The target is an ABM domain-containing protein.

Target sequence: MTARATTHPATDGMRATVAWWELAGTGHTAESMRDYLRGEAVDRFSGIEGLRLKIWISDPATERWGAVLLWESAEAAARPLPPRAAELIGRPPVQHTVFDVEAVVEGRYADAALAGRGALWEAVP

Starting minibinder: SEEDNAEFIEALLEIVEGMSAEELKDLIEDSKEALREVDAERPSSRAGRRAQHTEIQRLVNILLYARYELARKTGDFDLYN

This is the structural model for those sequences.
């Protein structure tokens, strides 16, 4: 086996979510939110059904803090962002957008669980 | 668009803030069912696929913000319901 031993999915329902809060006026910064991340956020999200990957992101220049998430399905993507984050920040995200996943291409550090995912691979013979 | 998403979210928050916890639970259950139904569709046209995508995004946001408001109203931020 040289390149990959993959089974192409018959239908791929993977979705991506981009969401963020604006932290201005909340008493929090991206730095203070690291305590939340060190505490319980990583453990809570590792067990969420249908969540493939979550990347926490920030831009201190705009005071934005949030995440990019990859979900197995639209139903999985309907699960809320971390309720503890919204409780801690005191407001819900100001942006929450769900995208179809067209393709996942892995770089040098491949993740076999993501290989061949995306709507693009459904259309390729 | 991003502007449309933000405007939808603002309007949605105003609506859910006016709902009782019982109404929010009903909205959540109804929206979960609607999402399963629309996600199961297999439209054959571009317009149909676009409409499905839009409705999925709408329902996902309804679920997110209704669940947030329910948590806020009840003080229970365990969103396993």
């Amino acid at each position: 086996m040289t390149a990959r031993a993959t089974t192409h999915p018959a239908t791929d329902g993977m979705r991506a979510t981009v969401a963020w809060w604006e932290l201005a006026g909340t008493g929090h910064t991206a730095e203070s939110m690291r305590d939340y991340l060190r505490g319980e956020a990583v453990d809570r999200f590792s067990g969420i059904e249908g969540l493939r990957l979550k990347i926490w992101i920030s831009d201190p220049a705009t005071e934005r803090w949030g995440a990019v998430l990859l979900w197995e399905s639209a139903e999985a993507a309907a699960r809320p962002l971390p309720p503890r984050a919204a409780e801690l920040i005191g407001r819900p995200p100001v942006q929450h957008t769900v995208f179809d996943v067209e393709a996942v291409v892995e770089g040098r550090y491949a993740d076999a669980a993501l290989a061949g995912r995306g709507a693009l691979w459904e259309a390729v013979p | 668009s991003e502007e449309d998403n933000a405007e939808f979210i603002e309007a949605l928050l105003e609506i859910v803030e006016g709902m009782s916890a019982e109404e929010l639970k009903d909205l959540i259950e109804d929206s979960k069912e609607a999402l399963r139904e629309v996600d199961a569709e297999r439209p054959s046209s571009r317009a149909g696929r676009r409409a499905q995508h839009t409705e999925i995004q709408r329902l996902v946001n309804i679920l997110l913000y209704a669940r947030y408001e329910l948590a806020r109203k009840t003080g229970d931020f365990d969103l396993y319901n």

Every structure and binding outcome here is a computed prediction, with no experimental measurement behind it.

How would N5L/V60L/Y68F change the interaction with the target? In the starting binder, our first baseline, Asn5 hydrogen-bonds to target Gln95 and the His96 backbone, Val60 rests on target Ala78 and Val98, and Tyr68 lies against target Ala86, Arg91 and Pro92.

It is predicted to weaken it greatly, leaving no reliable bound structure. Lost hydrogen bonding or crowding by the larger Leu60 could be responsible, but the three replacements cannot be separated.

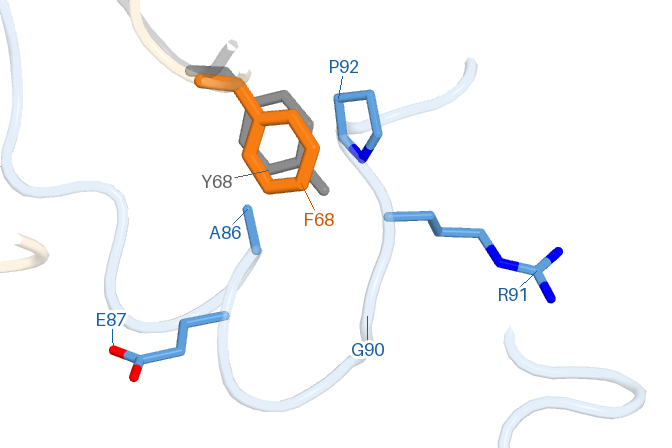
Y68F, with the old side chain in gray, the new one in orange, and target residues including Ala86, Arg91 and Pro92 in blue. In every panel, a dashed line is a polar contact in that particular model; the text counts only contacts that most of the models share.

Does I9V/L64F/T74N give better affinity than the baseline has? Binder Ile9 touches target Gln95 and His96, Leu64 touches target Leu81 and His96, and Thr74 has no lasting contact.

No, predicted affinity is poorer. The shorter Val9 only grazes target Val94, Phe64 trades target Leu81 for Pro93 while keeping His96, and Asn74 stays uninvolved. Thinner packing along the target's strand may contribute.

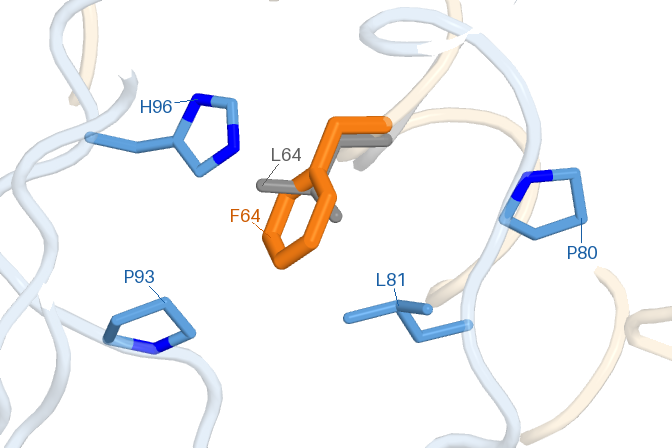
L64F beside target Pro80, Leu81, Pro93 and His96.

Is L13M/L64T/F77M a gain-of-affinity change? Binder Leu13 sits on target Pro92, Leu64 on target Leu81 and His96, and Phe77 on target Pro83 and Glu87.

Yes, modelled affinity improves, and this mutant becomes the baseline. Met13 keeps target Pro92, while Met77 keeps only Pro83. Thr64 retains leucine's partners, adds target Pro80 and hydrogen-bonds to the Arg79 backbone. A small hydroxyl plausibly suits this target loop, though its effect is not isolated.

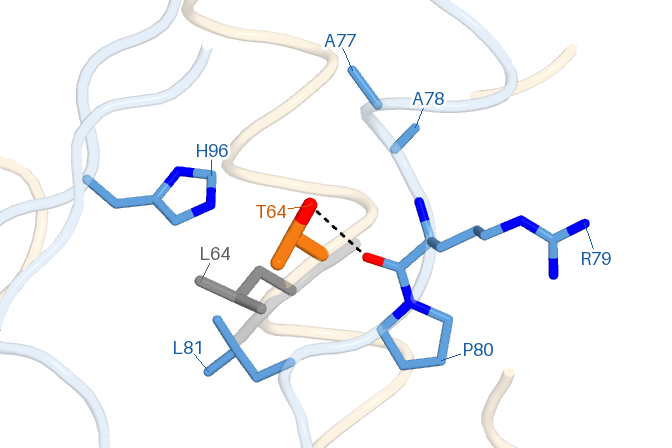
L64T among target Arg79, Pro80, Leu81 and His96.

I need a binder at least as good as the baseline. Does T64Y clear that bar? It replaces the threonine that bonds to the target's Arg79 backbone and touches Pro80, Leu81 and His96.

Yes, it is predicted to match the baseline, though a tie is not carried forward. Tyr64 lies against target Pro80, Pro93 and His96, and binder Ile9 settles onto target Gln95 and His96. This packing may offset the lost hydrogen bond.

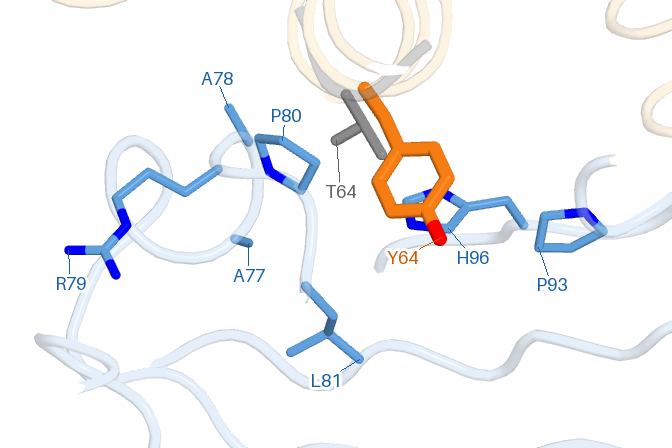
T64Y with target Arg79, Pro80, Pro93 and His96.

How would N5T/I9S/R36Y affect binding? Binder Asn5 hydrogen-bonds to target Gln95 and the His96 backbone, Ile9 brushes target Pro93, Val94 and His96, and Arg36 just reaches target Glu75.

It would weaken predicted binding sharply, and no dependable pose emerges. Since Ile9 and Arg36 were making only light contact, losing Asn5's hydrogen bonds is a reasonable but unproven explanation.

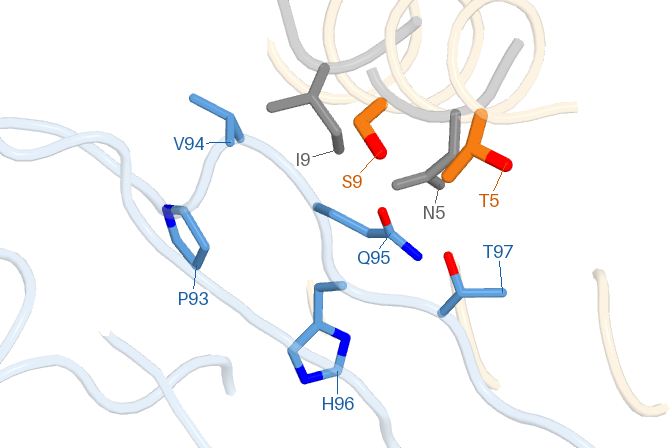
N5T and I9S alongside target Val94, Gln95 and His96.

Does R67T give this binder better affinity? Arg67, on the binder's third helix, hydrogen-bonds to the target's Ala78 backbone and leans on Pro80.

No, computed affinity is far poorer, and the binder cannot be placed with confidence. Threonine is probably too short to reach the target loop, and its branching near the backbone is also less favorable in a helix.

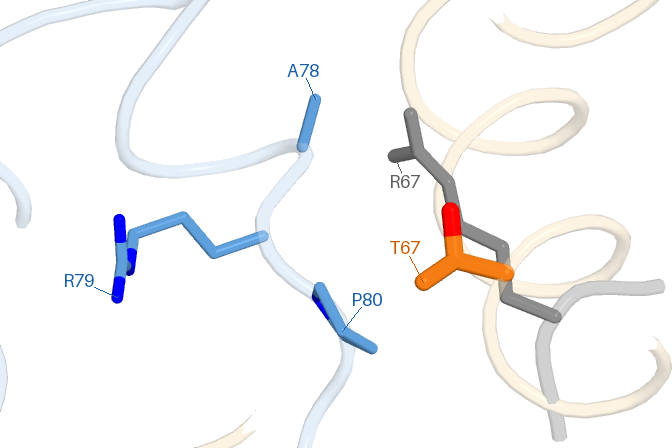
R67T near target Ala78, Arg79 and Pro80.

Is L35F/T64Y/M77W a gain-of-affinity combination? Binder Leu35 touches target Ala74 and Met77 touches target Pro83, while Thr64 bonds to the target's Arg79 backbone amid Pro80, Leu81 and His96.

Yes, predicted affinity improves, making this the new baseline. Phe35 spreads across target Ala74, Glu75 and Ala78, Tyr64 meets target Pro93 and His96, and Trp77 spans target Pro83 and Glu87. The salt bridge from binder Asp39 to target Arg15 is lost. Because T64Y alone was neutral, the gain may come from the wider coverage at 35 or 77, or from the rings acting together.

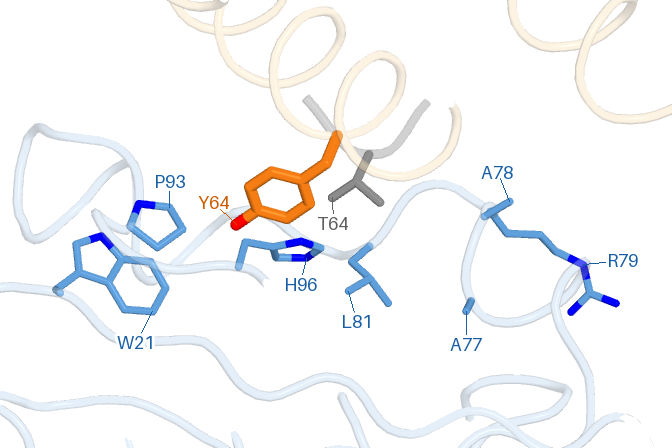
T64Y with target Trp21, Leu81, Pro93 and His96.

I need to keep the baseline's affinity. Does D78F manage that? Asp78, in the binder's terminal loop, currently has no stable partner on the target.

Yes, it matches the baseline in the prediction, and Asp78 stays. Phe78 finds no partner either, which probably explains why so large a chemical change matters so little.

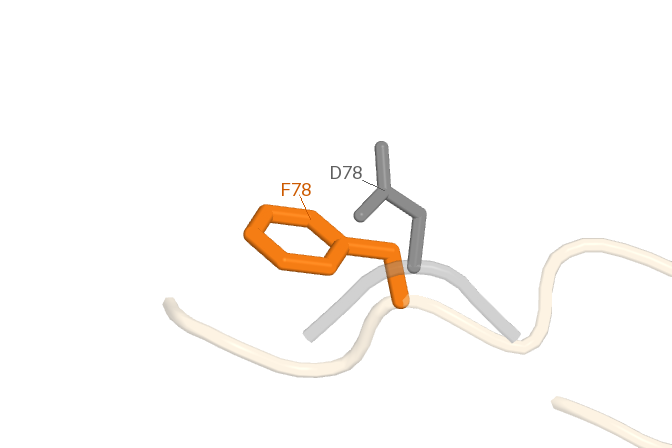
D78F, with no target residue near enough to draw.

How would I9H/Y64Q/Y68W change the interaction? Binder Ile9 rests on target Gln95 and His96, Tyr64 on target Pro93 and His96, and Tyr68 on target Ala86, Arg91 and Pro92.

It is expected to weaken it severely, with no trustworthy complex to inspect. Two packing residues become more polar, and tryptophan may be too bulky for Tyr68's site. Any of these could contribute.

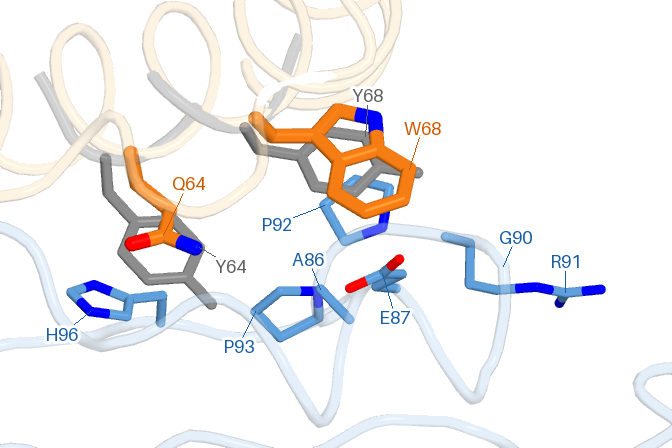
Y68W and Y64Q beside target Ala86, Arg91, Pro92, Pro93 and His96.

Is F35M/N61Q/Y68L predicted to have better affinity than the baseline? Binder Phe35 covers target Ala74, Glu75 and Ala78, Asn61 hydrogen-bonds to both the backbone and side chain of target His96, and Tyr68 meets target Ala86, Arg91 and Pro92.

No, modelled affinity is much poorer, and the binder shifts. Met35 now touches target Thr11, Gln61 keeps only the backbone bond, and Leu68 moves to target Pro80 and Pro83. Binder Tyr64 and Tyr65 lose their packing against target Pro93 and Pro92, respectively. The two rings and the shorter amide may together have held the original alignment.

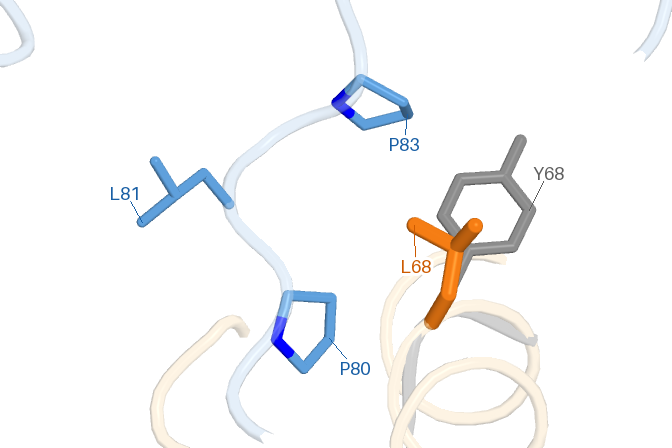
Y68L near target Pro80, Leu81 and Pro83, with the old binder laid onto the new pose.

Is M13L/F35L/Y64H a gain-of-affinity change? Binder Met13 touches target Pro92, Phe35 lies across target Ala74, Glu75 and Ala78, and Tyr64 contacts target Pro93 and His96.

No, it reduces predicted affinity. Leu13 still touches target Pro92, but Leu35 only skims Ala74 and Ala78. His64 leaves target Pro93, sits against Leu81 and His96, and bonds to the Ala77 backbone. Reduced coverage of the target helix is a likely cost, although His64 may share the blame.

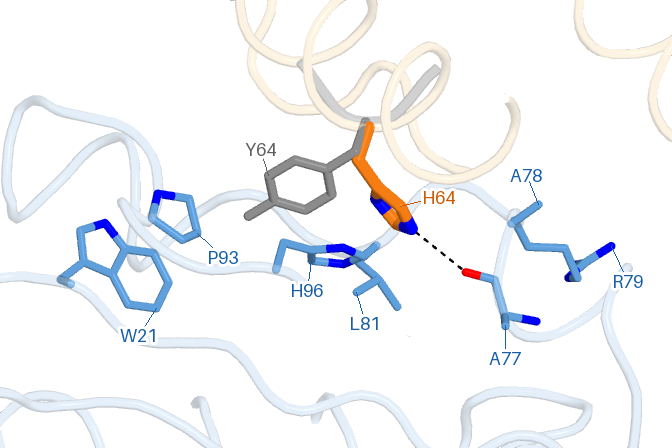
Y64H among target Ala77, Leu81, Pro93 and His96.

I need something no weaker than the baseline. Does W77F qualify? Binder Trp77 lies against target Pro83 and Glu87.

Yes, computed affinity is about equal, and the baseline keeps Trp77. Phe77 reaches the same two residues, and binder Asp78 gains a salt bridge to target Arg84. A single aromatic ring seems sufficient here.

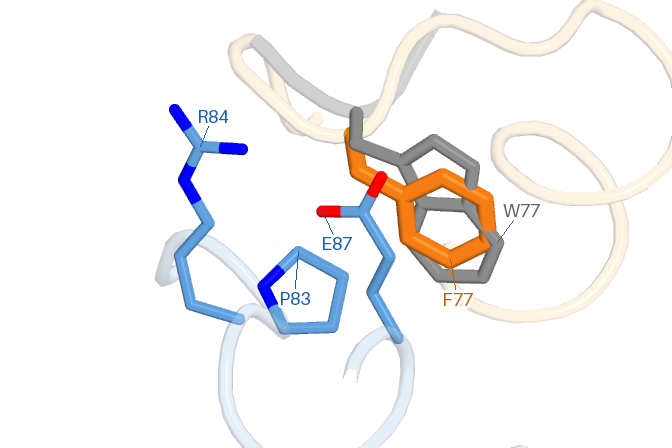
W77F beside target Pro83, Arg84 and Glu87.

How would F35R alter binding? It replaces the binder ring that covers target Ala74, Glu75 and Ala78.

It is predicted to weaken binding greatly. Arg35 hydrogen-bonds to the target's Ala74 backbone but loses the packing and forms no salt bridge with Glu75. Binder His53 also lets go of target Asp100. This alanine-rich patch appears to prefer a broad nonpolar face to a flexible, charged side chain.

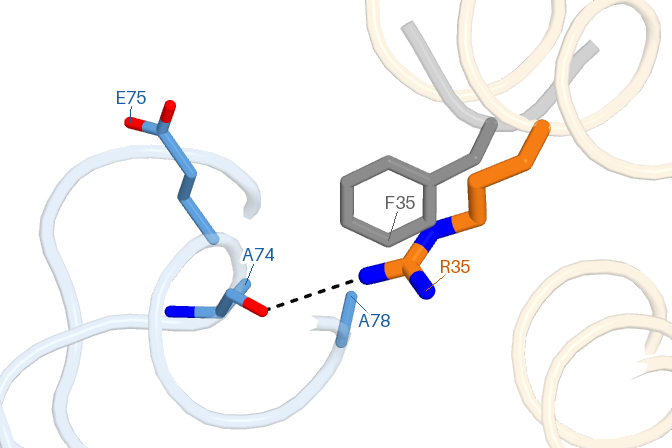
F35R against target Ala74, Glu75 and Ala78.

Does L63W/Y65E/W77K give better affinity than the baseline? Binder Leu63 grazes target Ala78, and Trp77 touches target Pro83 and Glu87. Binder Tyr65 lies on target Pro92, Pro93 and His96 while hydrogen-bonding to the Pro93 backbone.

No, predicted affinity is far poorer, without a credible bound arrangement. Putting glutamate's charge against the prolines in place of a ring is a plausible cause, but the other two replacements may also hurt.

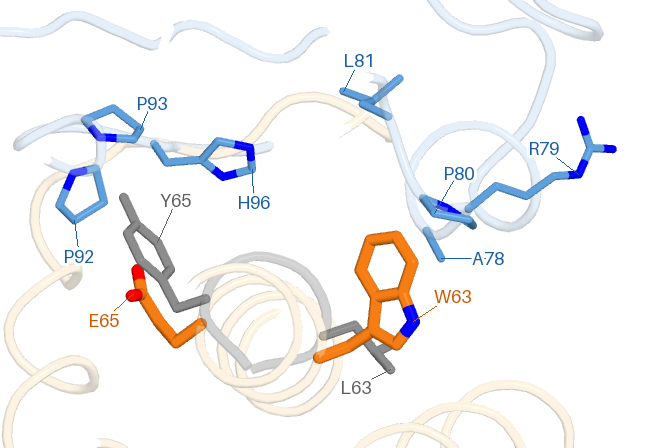
Y65E and L63W laid onto the earlier pose, near target Ala78, Pro92, Pro93 and His96.

Is R67F a gain-of-affinity replacement? Binder Arg67 still bonds to the target's Ala78 backbone and rests on Pro80.

No, modelled affinity is essentially unchanged, so Arg67 stays. Phe67 gives up the hydrogen bond but contacts target Pro80, Leu81 and Pro83. Taken with the earlier threonine result, this suggests that the position needs enough reach to pack on the loop, and that extra packing can stand in for the bond.

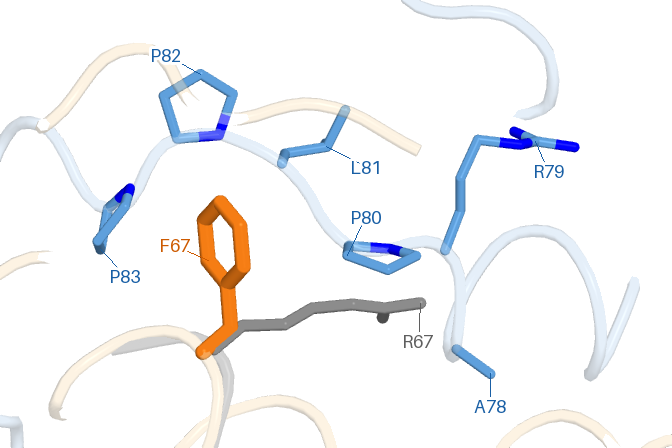
R67F along target Ala78, Pro80, Leu81 and Pro83.

I need at least the baseline's affinity. Does Q57E/Y68A/Y80R clear that bar? Binder Gln57 touches target Val98 and bonds to its backbone, Tyr68 covers target Ala86, Arg91 and Pro92, and Tyr80 touches target Pro82.

No, it is predicted to fall far short, and its pose is uncertain. Alanine removes Tyr68's packing surface, while glutamate lacks glutamine's hydrogen-bond donor. Either loss could matter, and Arg80's share is unknown.

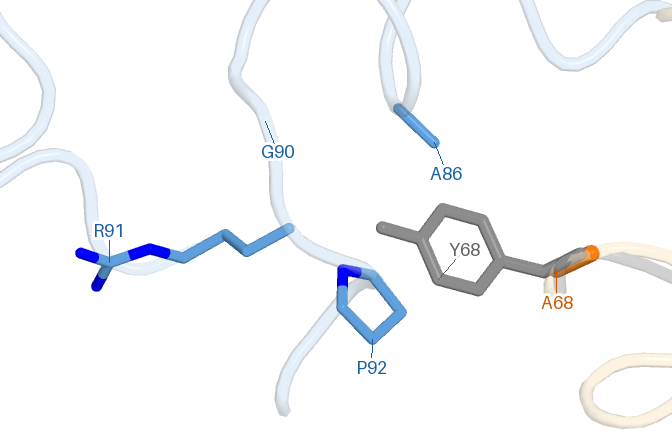
Y68A laid onto the earlier pose, beside target Ala86, Gly90, Arg91 and Pro92.

How would M13L alone change the interaction? Met13, on the binder's first helix, sits against target Pro92.

It likely wouldn't change predicted binding, and Met13 is retained. Leu13 makes the same contact, so either medium-sized hydrophobic residue seems to serve. This points to positions 35 and 64 for the earlier loss with M13L/F35L/Y64H.

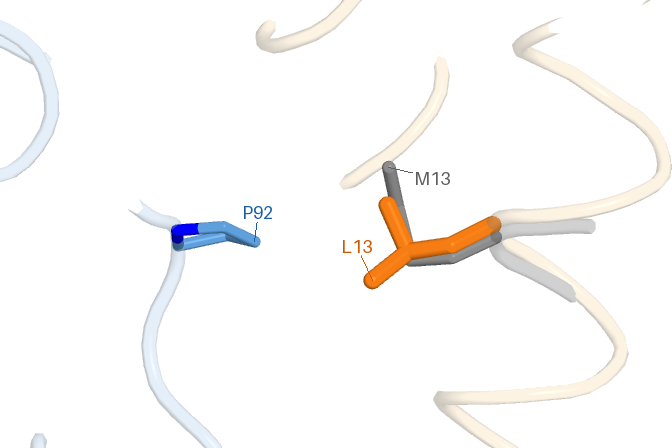
M13L next to target Pro92.

Does Y80K give better affinity than the baseline has? Tyr80, near the end of the binder chain, rests on target Pro82.

Yes, predicted affinity is better, and Lys80 is adopted. It only brushes target Pro80, while target Arg84 gains a salt bridge with binder Asp78 and a hydrogen bond with the Trp77 backbone. The tail may settle more easily without the ring, but both bonds also appeared with the neutral R67F, so the contacts do not fully explain the gain.

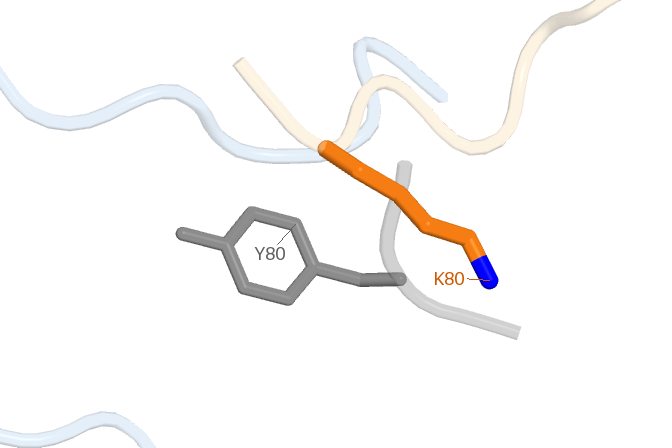
Y80K with the old binder laid onto the new pose and no target residue near enough to draw.

Which design comes out best overall? It is L13M/L35F/L64Y/F77W/Y80K, which has a confidently modelled interface and is predicted to bind far better than the start.

Final sequence: SEEDNAEFIEALMEIVEGMSAEELKDLIEDSKEAFREVDAERPSSRAGRRAQHTEIQRLVNILYYARYELARKTGDWDLKN

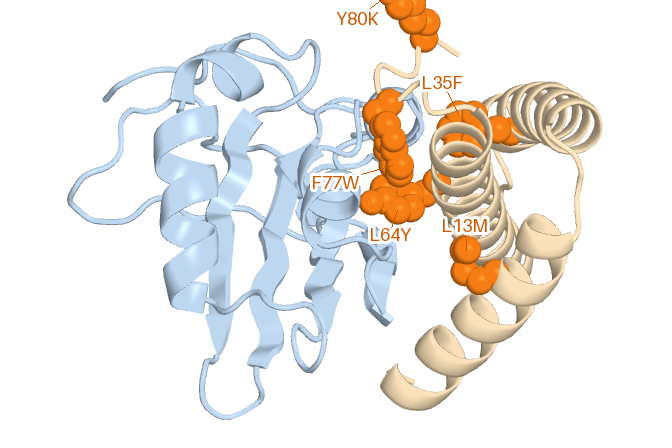
The final complex, with the target in pale blue, the binder in pale orange, and side chains that differ from the start as orange spheres.

What does this target want from a binder? The predictions favor hydrogen bonds along its strand and aromatic packing on the nearby helix and proline-rich loops. Binder Asn5 and Asn61 bond to target His96, Gln57 to target Val98, and His53 to target Asp100. Binder Ile9 packs along the same strand, while Tyr65 and Tyr68 cover the region around target Pro92. Mutants altering Asn5, Ile9, Gln57, Val60, Asn61, Tyr65 or Tyr68 all fared worse, though always with other replacements present.

Elsewhere on the binder, the predictions favor phenylalanine at 35 over target Ala74 and Ala78, and a large residue at 67, arginine or phenylalanine, against target Pro80. They accept methionine or leucine at 13, threonine or tyrosine at 64, and tryptophan or phenylalanine at 77, and they prefer lysine to tyrosine at 80. The clearest things to avoid are arginine at 35 and threonine at 67, each enough by itself to cause a large predicted loss.